# Side-chain recognition between a minibinder and a DUF4142 protein

The target was the DUF4142 domain-containing protein from *Arundinibacter roseus*.

Target sequence: MKHVKIFFISLLTLLLFNSCQEKQIDELVLLDSDRAFAVAAAEGWQLETQMSQLAQSNGITPQVRAYGKQLVSDYSQKRQGLRELAKAKNISLPTNLGSLSQQKYDSLTRIHGSAFDIALANAMARSHQRMYVLFERQSLDGTDTEIKSWAAEQLPALNKRLELVKSLQSAE

Starting binder: SSEEESNRRMIRHAREVLRELREDRSPLSPEEKERLLSTARGVIFLYQQNPEIVELNEEIIREVEANP

In silico complex, binder last:
């Protein structure tokens, strides 16, 4: 009788510890996933904003320059919305590009003439595709309800960007 | 795909630049040289997965560096 009581107490303690540890692990995974999305979105829009500014200064065609001007204007509100969401979730957002994004940007700054318009349109299209996939995945597989819903709300505008950038890739 | 279209446009552009350099051997100004070299190096980095674009831009660099 004494050994059975000790065994049950030990087993119950183990079950409670496992349940607490599992909940803690789940919370850490949720936070990491939501943080990873917000960080990637912030960096992606930072890169696109910088490329858009470069399109205004270095674009050869009016279409490329106007595309850059429109993107800078449109992204101001989206980036603010992301900052507010991240603040509410205690997520720190980057204010600078990561190393790879910085190298891509720096290489674009070296390109002049019609080659610039070709390279800029391609870089922008690839970035828009990554952003669409990023937001689509978060809208389907996200765990925080507010972040998931916010990501889904952005998909129509992101899809429109995929359509609009095609006109730059085939303009000649 | 849109990436394939970008590659075709960049190949056409690089071939045109290379043809012009080979047909007109007039001395390039230092500014013209720097612009062509800077552009070719930037394109090589961004299109590094396309061997034809890389090779064409390496040829452009060689032609510019050989220019008096």
């Amino acid at each position: 009788m004494k050994h059975v009581k000790i065994f049950f107490i030990s087993l119950l303690t183990l079950l409670l510890f496992n349940s607490c540890q599992e909940k803690q692990i789940d919370e850490l995974v949720l936070l990491d996933s939501d943080r990873a999305f917000a960080v990637a979105a912030a960096e992606g829009w930072q890169l696109e904003t910088q490329m858009s500014q470069l399109a205004q200064s270095n674009g050869i065609t009016p279409q490329v320059r106007a595309y850059g001007k429109q993107l800078v204007s449109d992204y101001s509100q989206k980036r603010q919305g992301l900052r507010e969401l991240a603040k509410a979730k205690n997520i720190s957002l980057p204010t600078n590009l990561g190393s790879l994004s910085q190298q891509k940007y720096d290489s674009l700054t070296r390109i002049h003439g019609s080659a610039f318009d070709i390279a800029l349109a391609n870089a922008m299209a690839r970035s828009h595709q990554r952003m669409y996939v990023l937001f689509e995945r978060q809208s389907l597989d996200g765990t925080d309800t507010e972040i998931k819903s916010w990501a889904a709300e952005q998909l129509p505008a992101l899809n429109k960007r995929l359509e609009l950038v095609k006109s730059l890739q085939s303009a000649e | 795909s849109s990436e394939e279209e970008s590659n075709r446009r960049m190949i056409r552009h690089a071939r045109e630049v290379l043809r012009e350099l080979r047909e007109d051997r007039s001395p390039l100004s230092p500014e013209e040289k720097e612009r062509l070299l800077s552009t070719a190096r930037g394109v090589i980095f961004l299109y590094q997965q396309n061997p034809e674009i890389v090779e064409l831009n390496e040829e452009i660099i060689r032609e510019v560096e050989a220019n008096p």

All structures and outcomes were computed rather than measured, with each change judged by how a structure predictor rated the interface.

## The second helix and the target's 104–112 stretch

Round 1 introduced V43S and L46M into the binder's second helix, where V43 had rested on target I111 and L46 on target K104, S107 and L108. The variant was predicted to bind far worse than the starting design and could not be placed reliably. Putting a polar serine against isoleucine probably weakened hydrophobic packing, although the flexible methionine may have contributed.

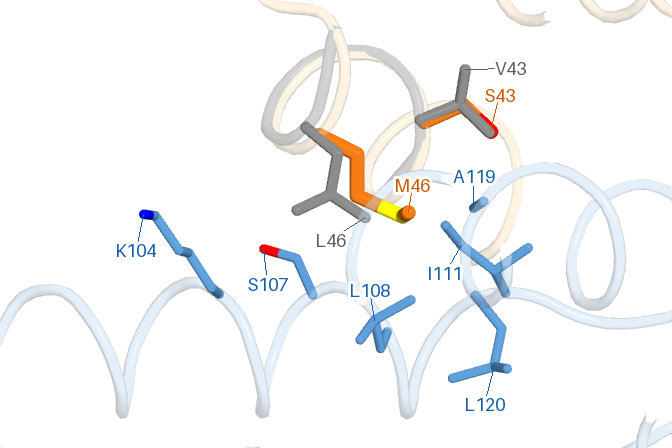
V43S and L46M overlaid on the earlier pose near target K104, S107, L108 and I111, with old side chains gray, new ones orange and target residues blue. Throughout, dashed lines are the polar contacts of just the one model drawn; the description keeps to bonds found in a majority of the models.

Round 2 paired E3M with S38L. Binder E3 had grazed target N122 and R126, while S38 had hydrogen-bonded to the backbone of target R110. Predicted binding fell sharply, leaving no dependable pose. Leucine's lack of a hydroxyl for that bond was one plausible cause.

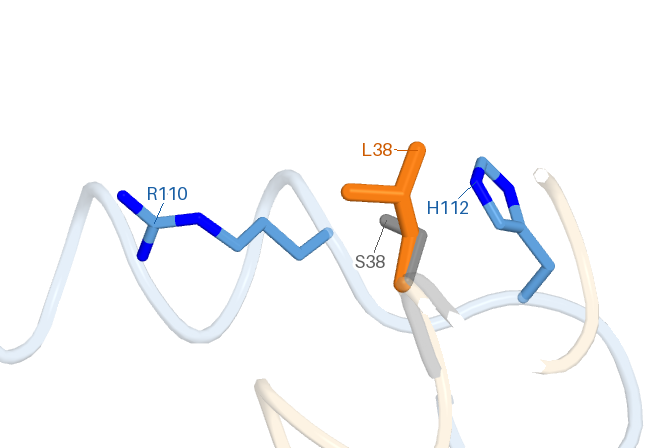
S38L overlaid on the earlier pose beside target R110 and H112.

## Contacts along both helices

In round 3, R9K and R35K replaced two binder arginines. R9 had lain against target I118, Q169 and E172 and hydrogen-bonded to the backbones of L168, Q169 and A171; R35 had leaned on target H112. The pair was predicted to bind much worse, with uncertain placement. Lysine kept the charge but probably could not reproduce the spread of bonds made by R9's guanidinium group.

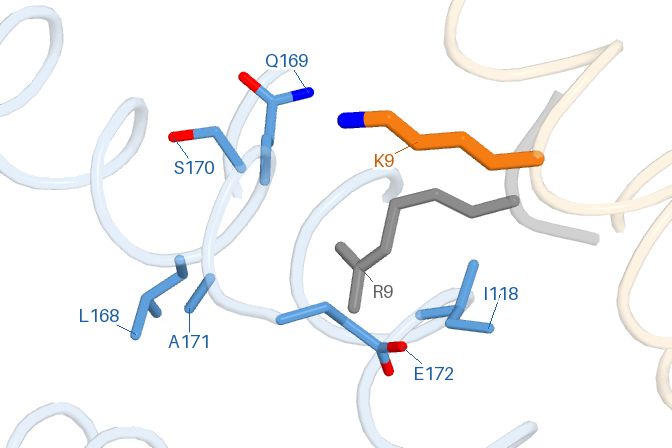
R9K overlaid on the earlier pose near target I118 and L168 through E172.

Round 4 tried S2Q and G42M. Binder S2 had made a backbone hydrogen bond to target Q169, and G42 had brushed target S107, R110 and I111. Modelled binding was far poorer, and no convincing complex emerged. Glycine may have allowed a close approach that left no room for methionine.

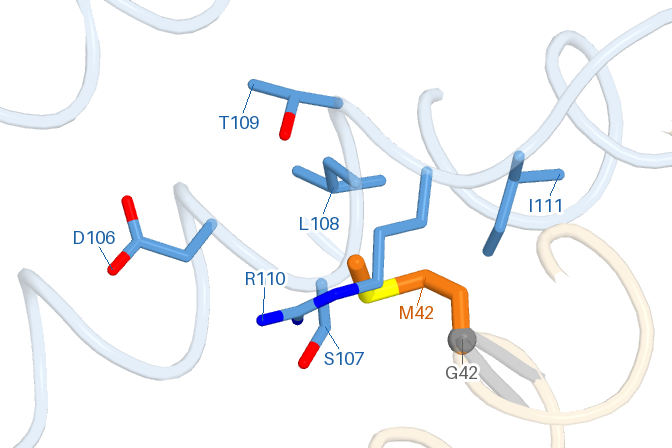
G42M overlaid on the earlier pose against target D106 through I111.

Round 5 placed phenylalanines in the binder through E3F and Y47F. E3 had lain at the rim, and Y47 had contacted target A119. This variant was also predicted to bind far worse and lacked a reliable pose. The earlier contacts did not explain so large a loss.

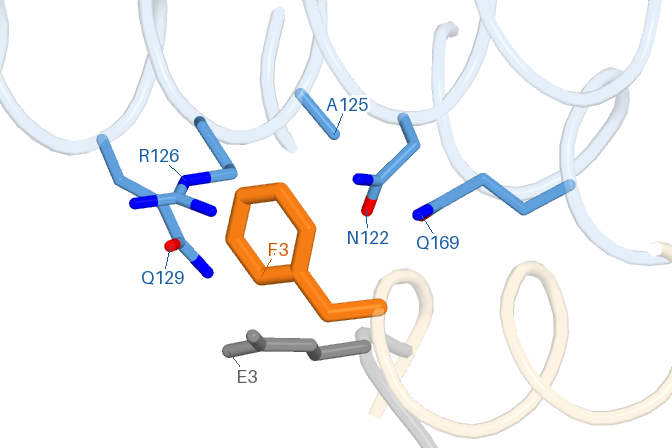
E3F overlaid on the earlier pose near target N122, R126 and Q169.

Round 6 combined E3L at the binder's rim with M10L, where methionine had covered target A115, I118 and A119. The prediction was much worse and the docking uncertain. Branched leucine may have fitted this patch less readily than the longer, pliable methionine, but E3L could not be excluded as the cause.

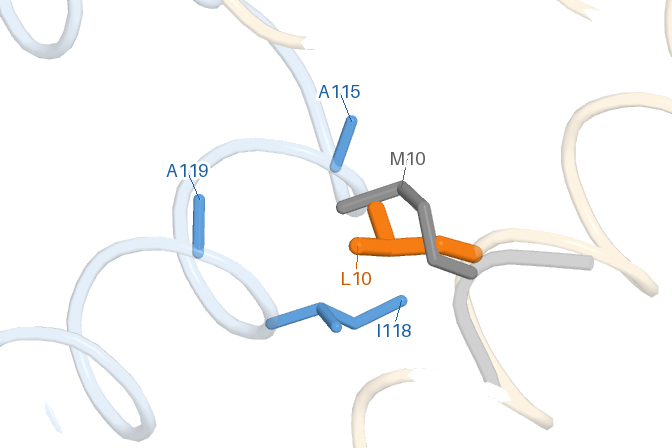
M10L overlaid on the earlier pose at target A115, I118 and A119.

Round 7 brought R12K and H13M. Binder R12 had only skimmed target E172, whereas H13 had hydrogen-bonded to target S114 and rested on A115. Far weaker binding was predicted, without a trustworthy pose. Losing histidine's polar ring seemed the likelier cause. The starting design remained the current lead.

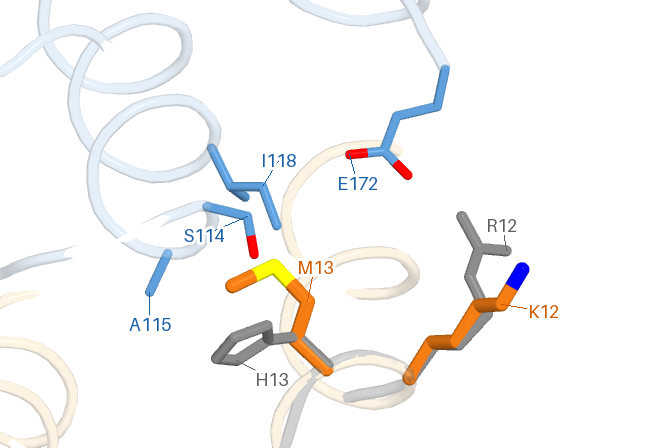
R12K and H13M overlaid on the earlier pose near target S114, A115, I118 and E172.

## Target N122 and the surrounding surface

Round 8 made the substitutions S6E and Q49D. Binder S6 had touched target N122, while Q49, in a binder loop, had no persistent partner. The variant was predicted to bind better and became the current lead, carrying both changes forward.

E6 kept the N122 contact and added a hydrogen bond to target Q169, while D49 made no steady contact. Elsewhere, binder Y47 gained a hydrogen bond to target N122, and binder F45 lost touch with target K104. The new bonds to the two target amides may have helped, but neither substitution could be credited alone.

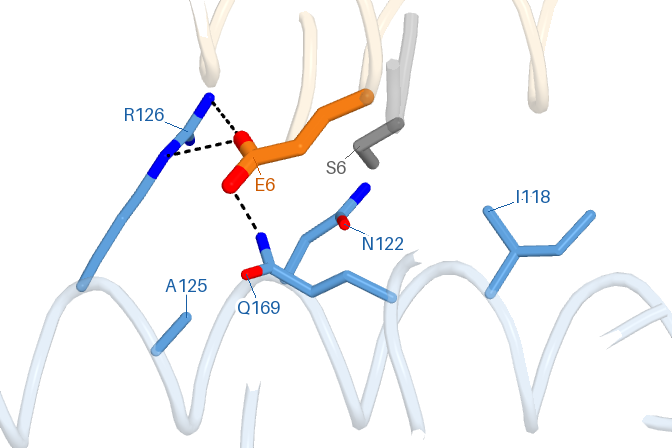
S6E among target I118, N122, A125, R126 and Q169.

Round 9 applied E3Q and R35T to this lead, whose E3 had lightly touched target R126 and whose R35 had lain against target H112. Computed binding dropped steeply, and the placement became doubtful. Threonine was perhaps too short to reach H112, and glutamine removed a negative charge near R126.

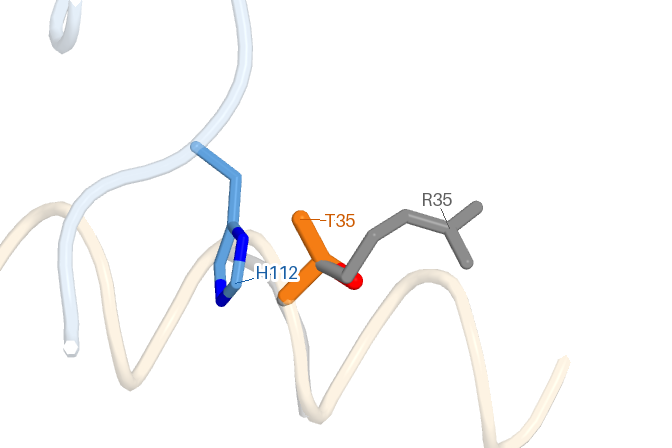
R35T overlaid on the earlier pose beside target H112.

Round 10 tested E6P and L46Y. Binder E6 had engaged target N122 and Q169, and L46 had nestled among target K104, S107 and L108. The result was predicted to bind far worse, with no settled arrangement. Proline could have distorted the first helix, and tyrosine could have crowded the leucine's site.

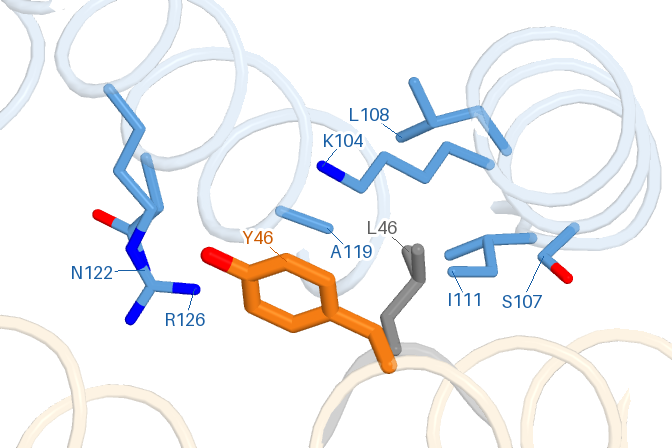
L46Y overlaid on the earlier pose near target K104, S107, L108 and I111.

Round 11 joined the reversion E6S to Y47W. Binder E6 had hydrogen-bonded to target Q169, and Y47 to target N122. Predicted binding improved, and this variant, still carrying D49, became the current lead.

S6 preserved both the N122 contact and the Q169 bond, so neither required glutamate. W47 gave up tyrosine's hydrogen bond but spread across target I118, A119 and N122. Binder S2 regained its backbone bond to target Q169, binder E5 met target S170, and binder F45 returned to target K104, while binder M10 left target A119. Broader packing by the indole ring was a plausible source of the gain, though it was not tested separately.

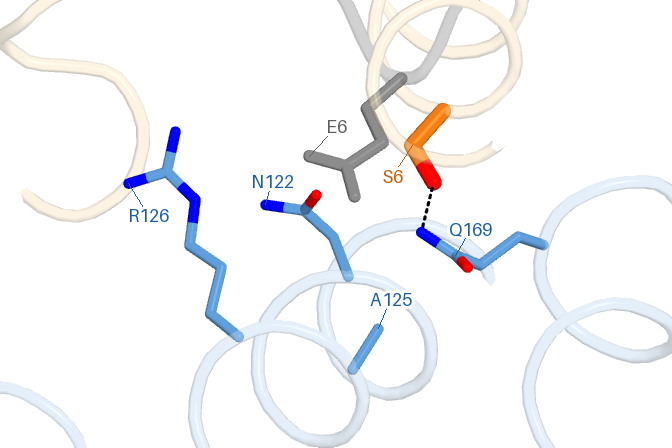
E6S beside target N122, A125, R126 and Q169.

## The helical faces and their margins

Round 12 introduced R9L and H13V. Binder R9 had hydrogen-bonded to the target's C-terminal backbone and H13 to target S114, with both also touching target I118. The variant was predicted to bind far worse than the current lead. Both new side chains still reached I118, and L9 touched target E172, but the hydrogen bonds vanished. So did the E5 contact with target S170 and a salt bridge that the lead's D49 had by then formed with target R126. Nonpolar contact apparently could not replace this polar network.

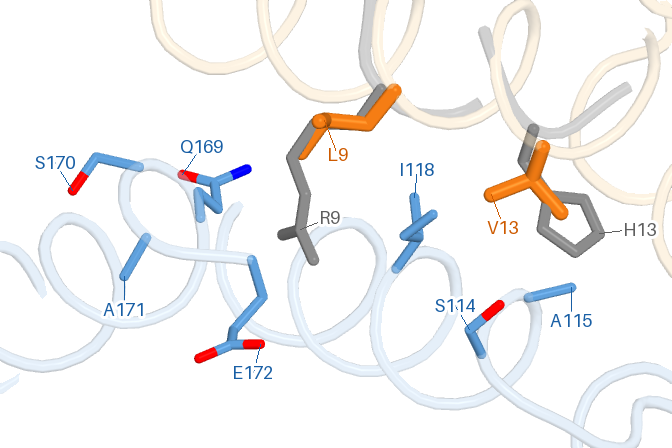
R9L and H13V near target S114, A115, I118 and Q169 through E172.

Round 13 combined R35K, facing target H112, with L46I, where leucine had contacted target K104, S107 and L108. Modelled binding worsened. Binder K35 still met H112, but I46 lost K104, suggesting that isoleucine's different branching cost it reach. The survival of a pose with R35K also hinted that R9K had mattered more in round 3, although the backgrounds differed.

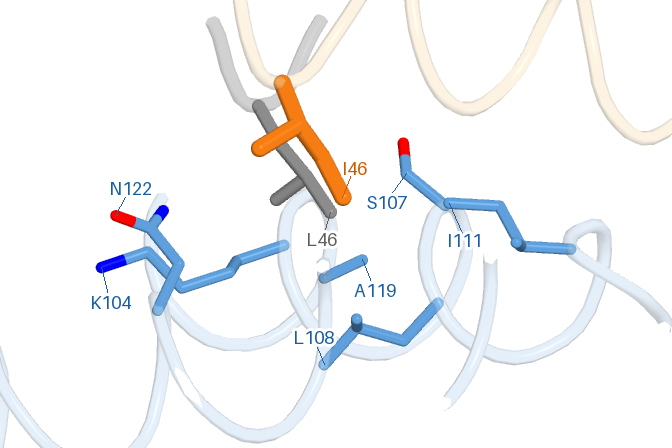
L46I near target K104, S107, L108 and I111.

Round 14 added hydroxyls to the binder through G42S and L46T. G42 had skirted target S107 and I111, beside L46's patch at target K104, S107 and L108. The pair was predicted to bind worse. S42 now touched I111, and T46 traded leucine's packing for a hydrogen bond to S107. Binder V43 lost target I111, binder T39 lost its backbone bond with target R110, and binder S6 switched its hydrogen bond from target Q169 to N122. The second helix had probably shifted, losing more than the new contacts repaid.

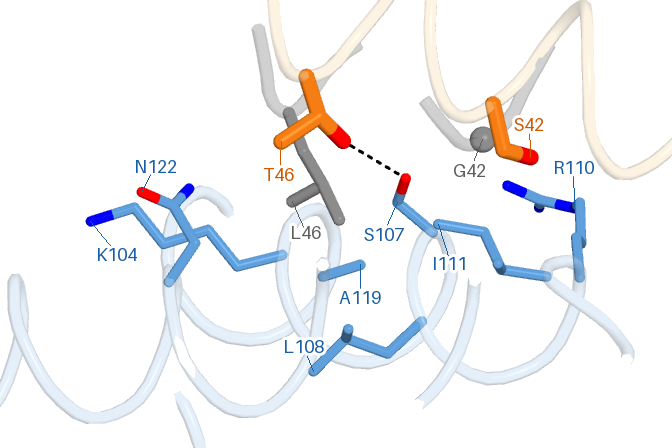
G42S and L46T near target K104, S107, L108, R110 and I111.

Round 15 tried E5L and R12N, where binder E5 had rested on target S170 and R12 had just reached target E172. Predicted binding was essentially unchanged, and the current lead was kept. L5 maintained the S170 contact and N12 had no lasting partner, suggesting that neither original charge was essential.

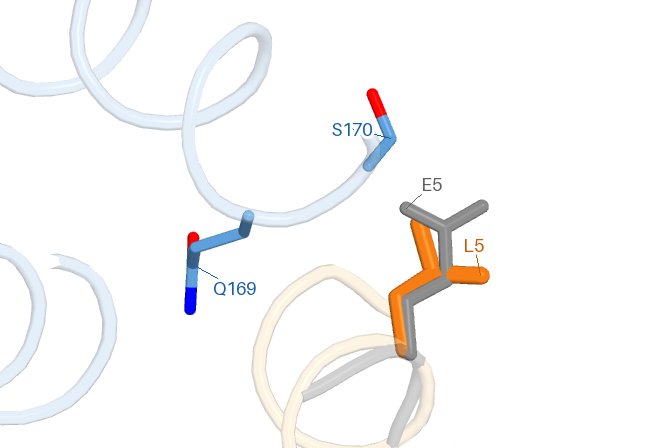
E5L beside target Q169 and S170.

Round 16 paired M10E with R35M. Binder M10 had sat against target A115 and I118, and R35 against target H112. The variant was expected to bind much worse, and its position was unresolved. Burying a carboxylate on a nonpolar patch was probably costly, though losing the arginine may also have counted.

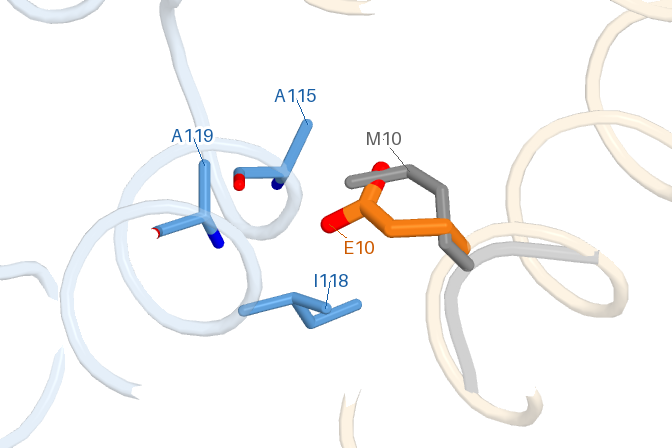
M10E overlaid on the earlier pose at target A115, I118 and A119.

## The whole interface

The best design came from round 11. It differed from the start only by Y47W and Q49D, yet was predicted to bind far better, with a confidently modelled interface.

Final binder: SSEEESNRRMIRHAREVLRELREDRSPLSPEEKERLLSTARGVIFLWQDNPEIVELNEEIIREVEANP

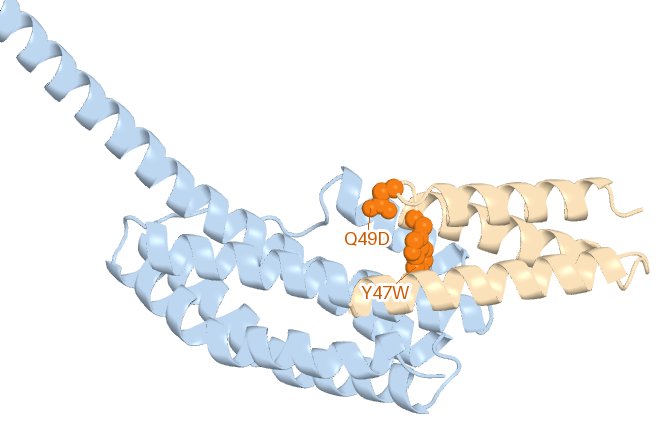
The final complex, with the target pale blue, the binder pale orange, and the Y47W and Q49D side chains as orange spheres.

Because substitutions came in pairs, preferences at single positions remained inferences. The predictions favored a hydrophobic center on the binder: M10 and W47 around target I118, V43 on target I111, and F45 and L46 against target K104 and S107, with glycine at binder position 42 probably allowing a close fit.

Around that center, they favored polar groups of the right shape. Binder R9 held the target's C-terminal backbone, H13 bonded to target S114, S6 to target Q169, and S38 and T39 to the target backbone around R110. Binder R35 covered target H112, while acidic E3 and D49 paired with target R126.

Binder positions 5 and 12 tolerated the changes tried. The predictions disfavored variants that removed the hydrogen-bonding side chains, put charge or polarity at positions 10 or 43, enlarged position 42, replaced leucine 46 or introduced proline into the first helix.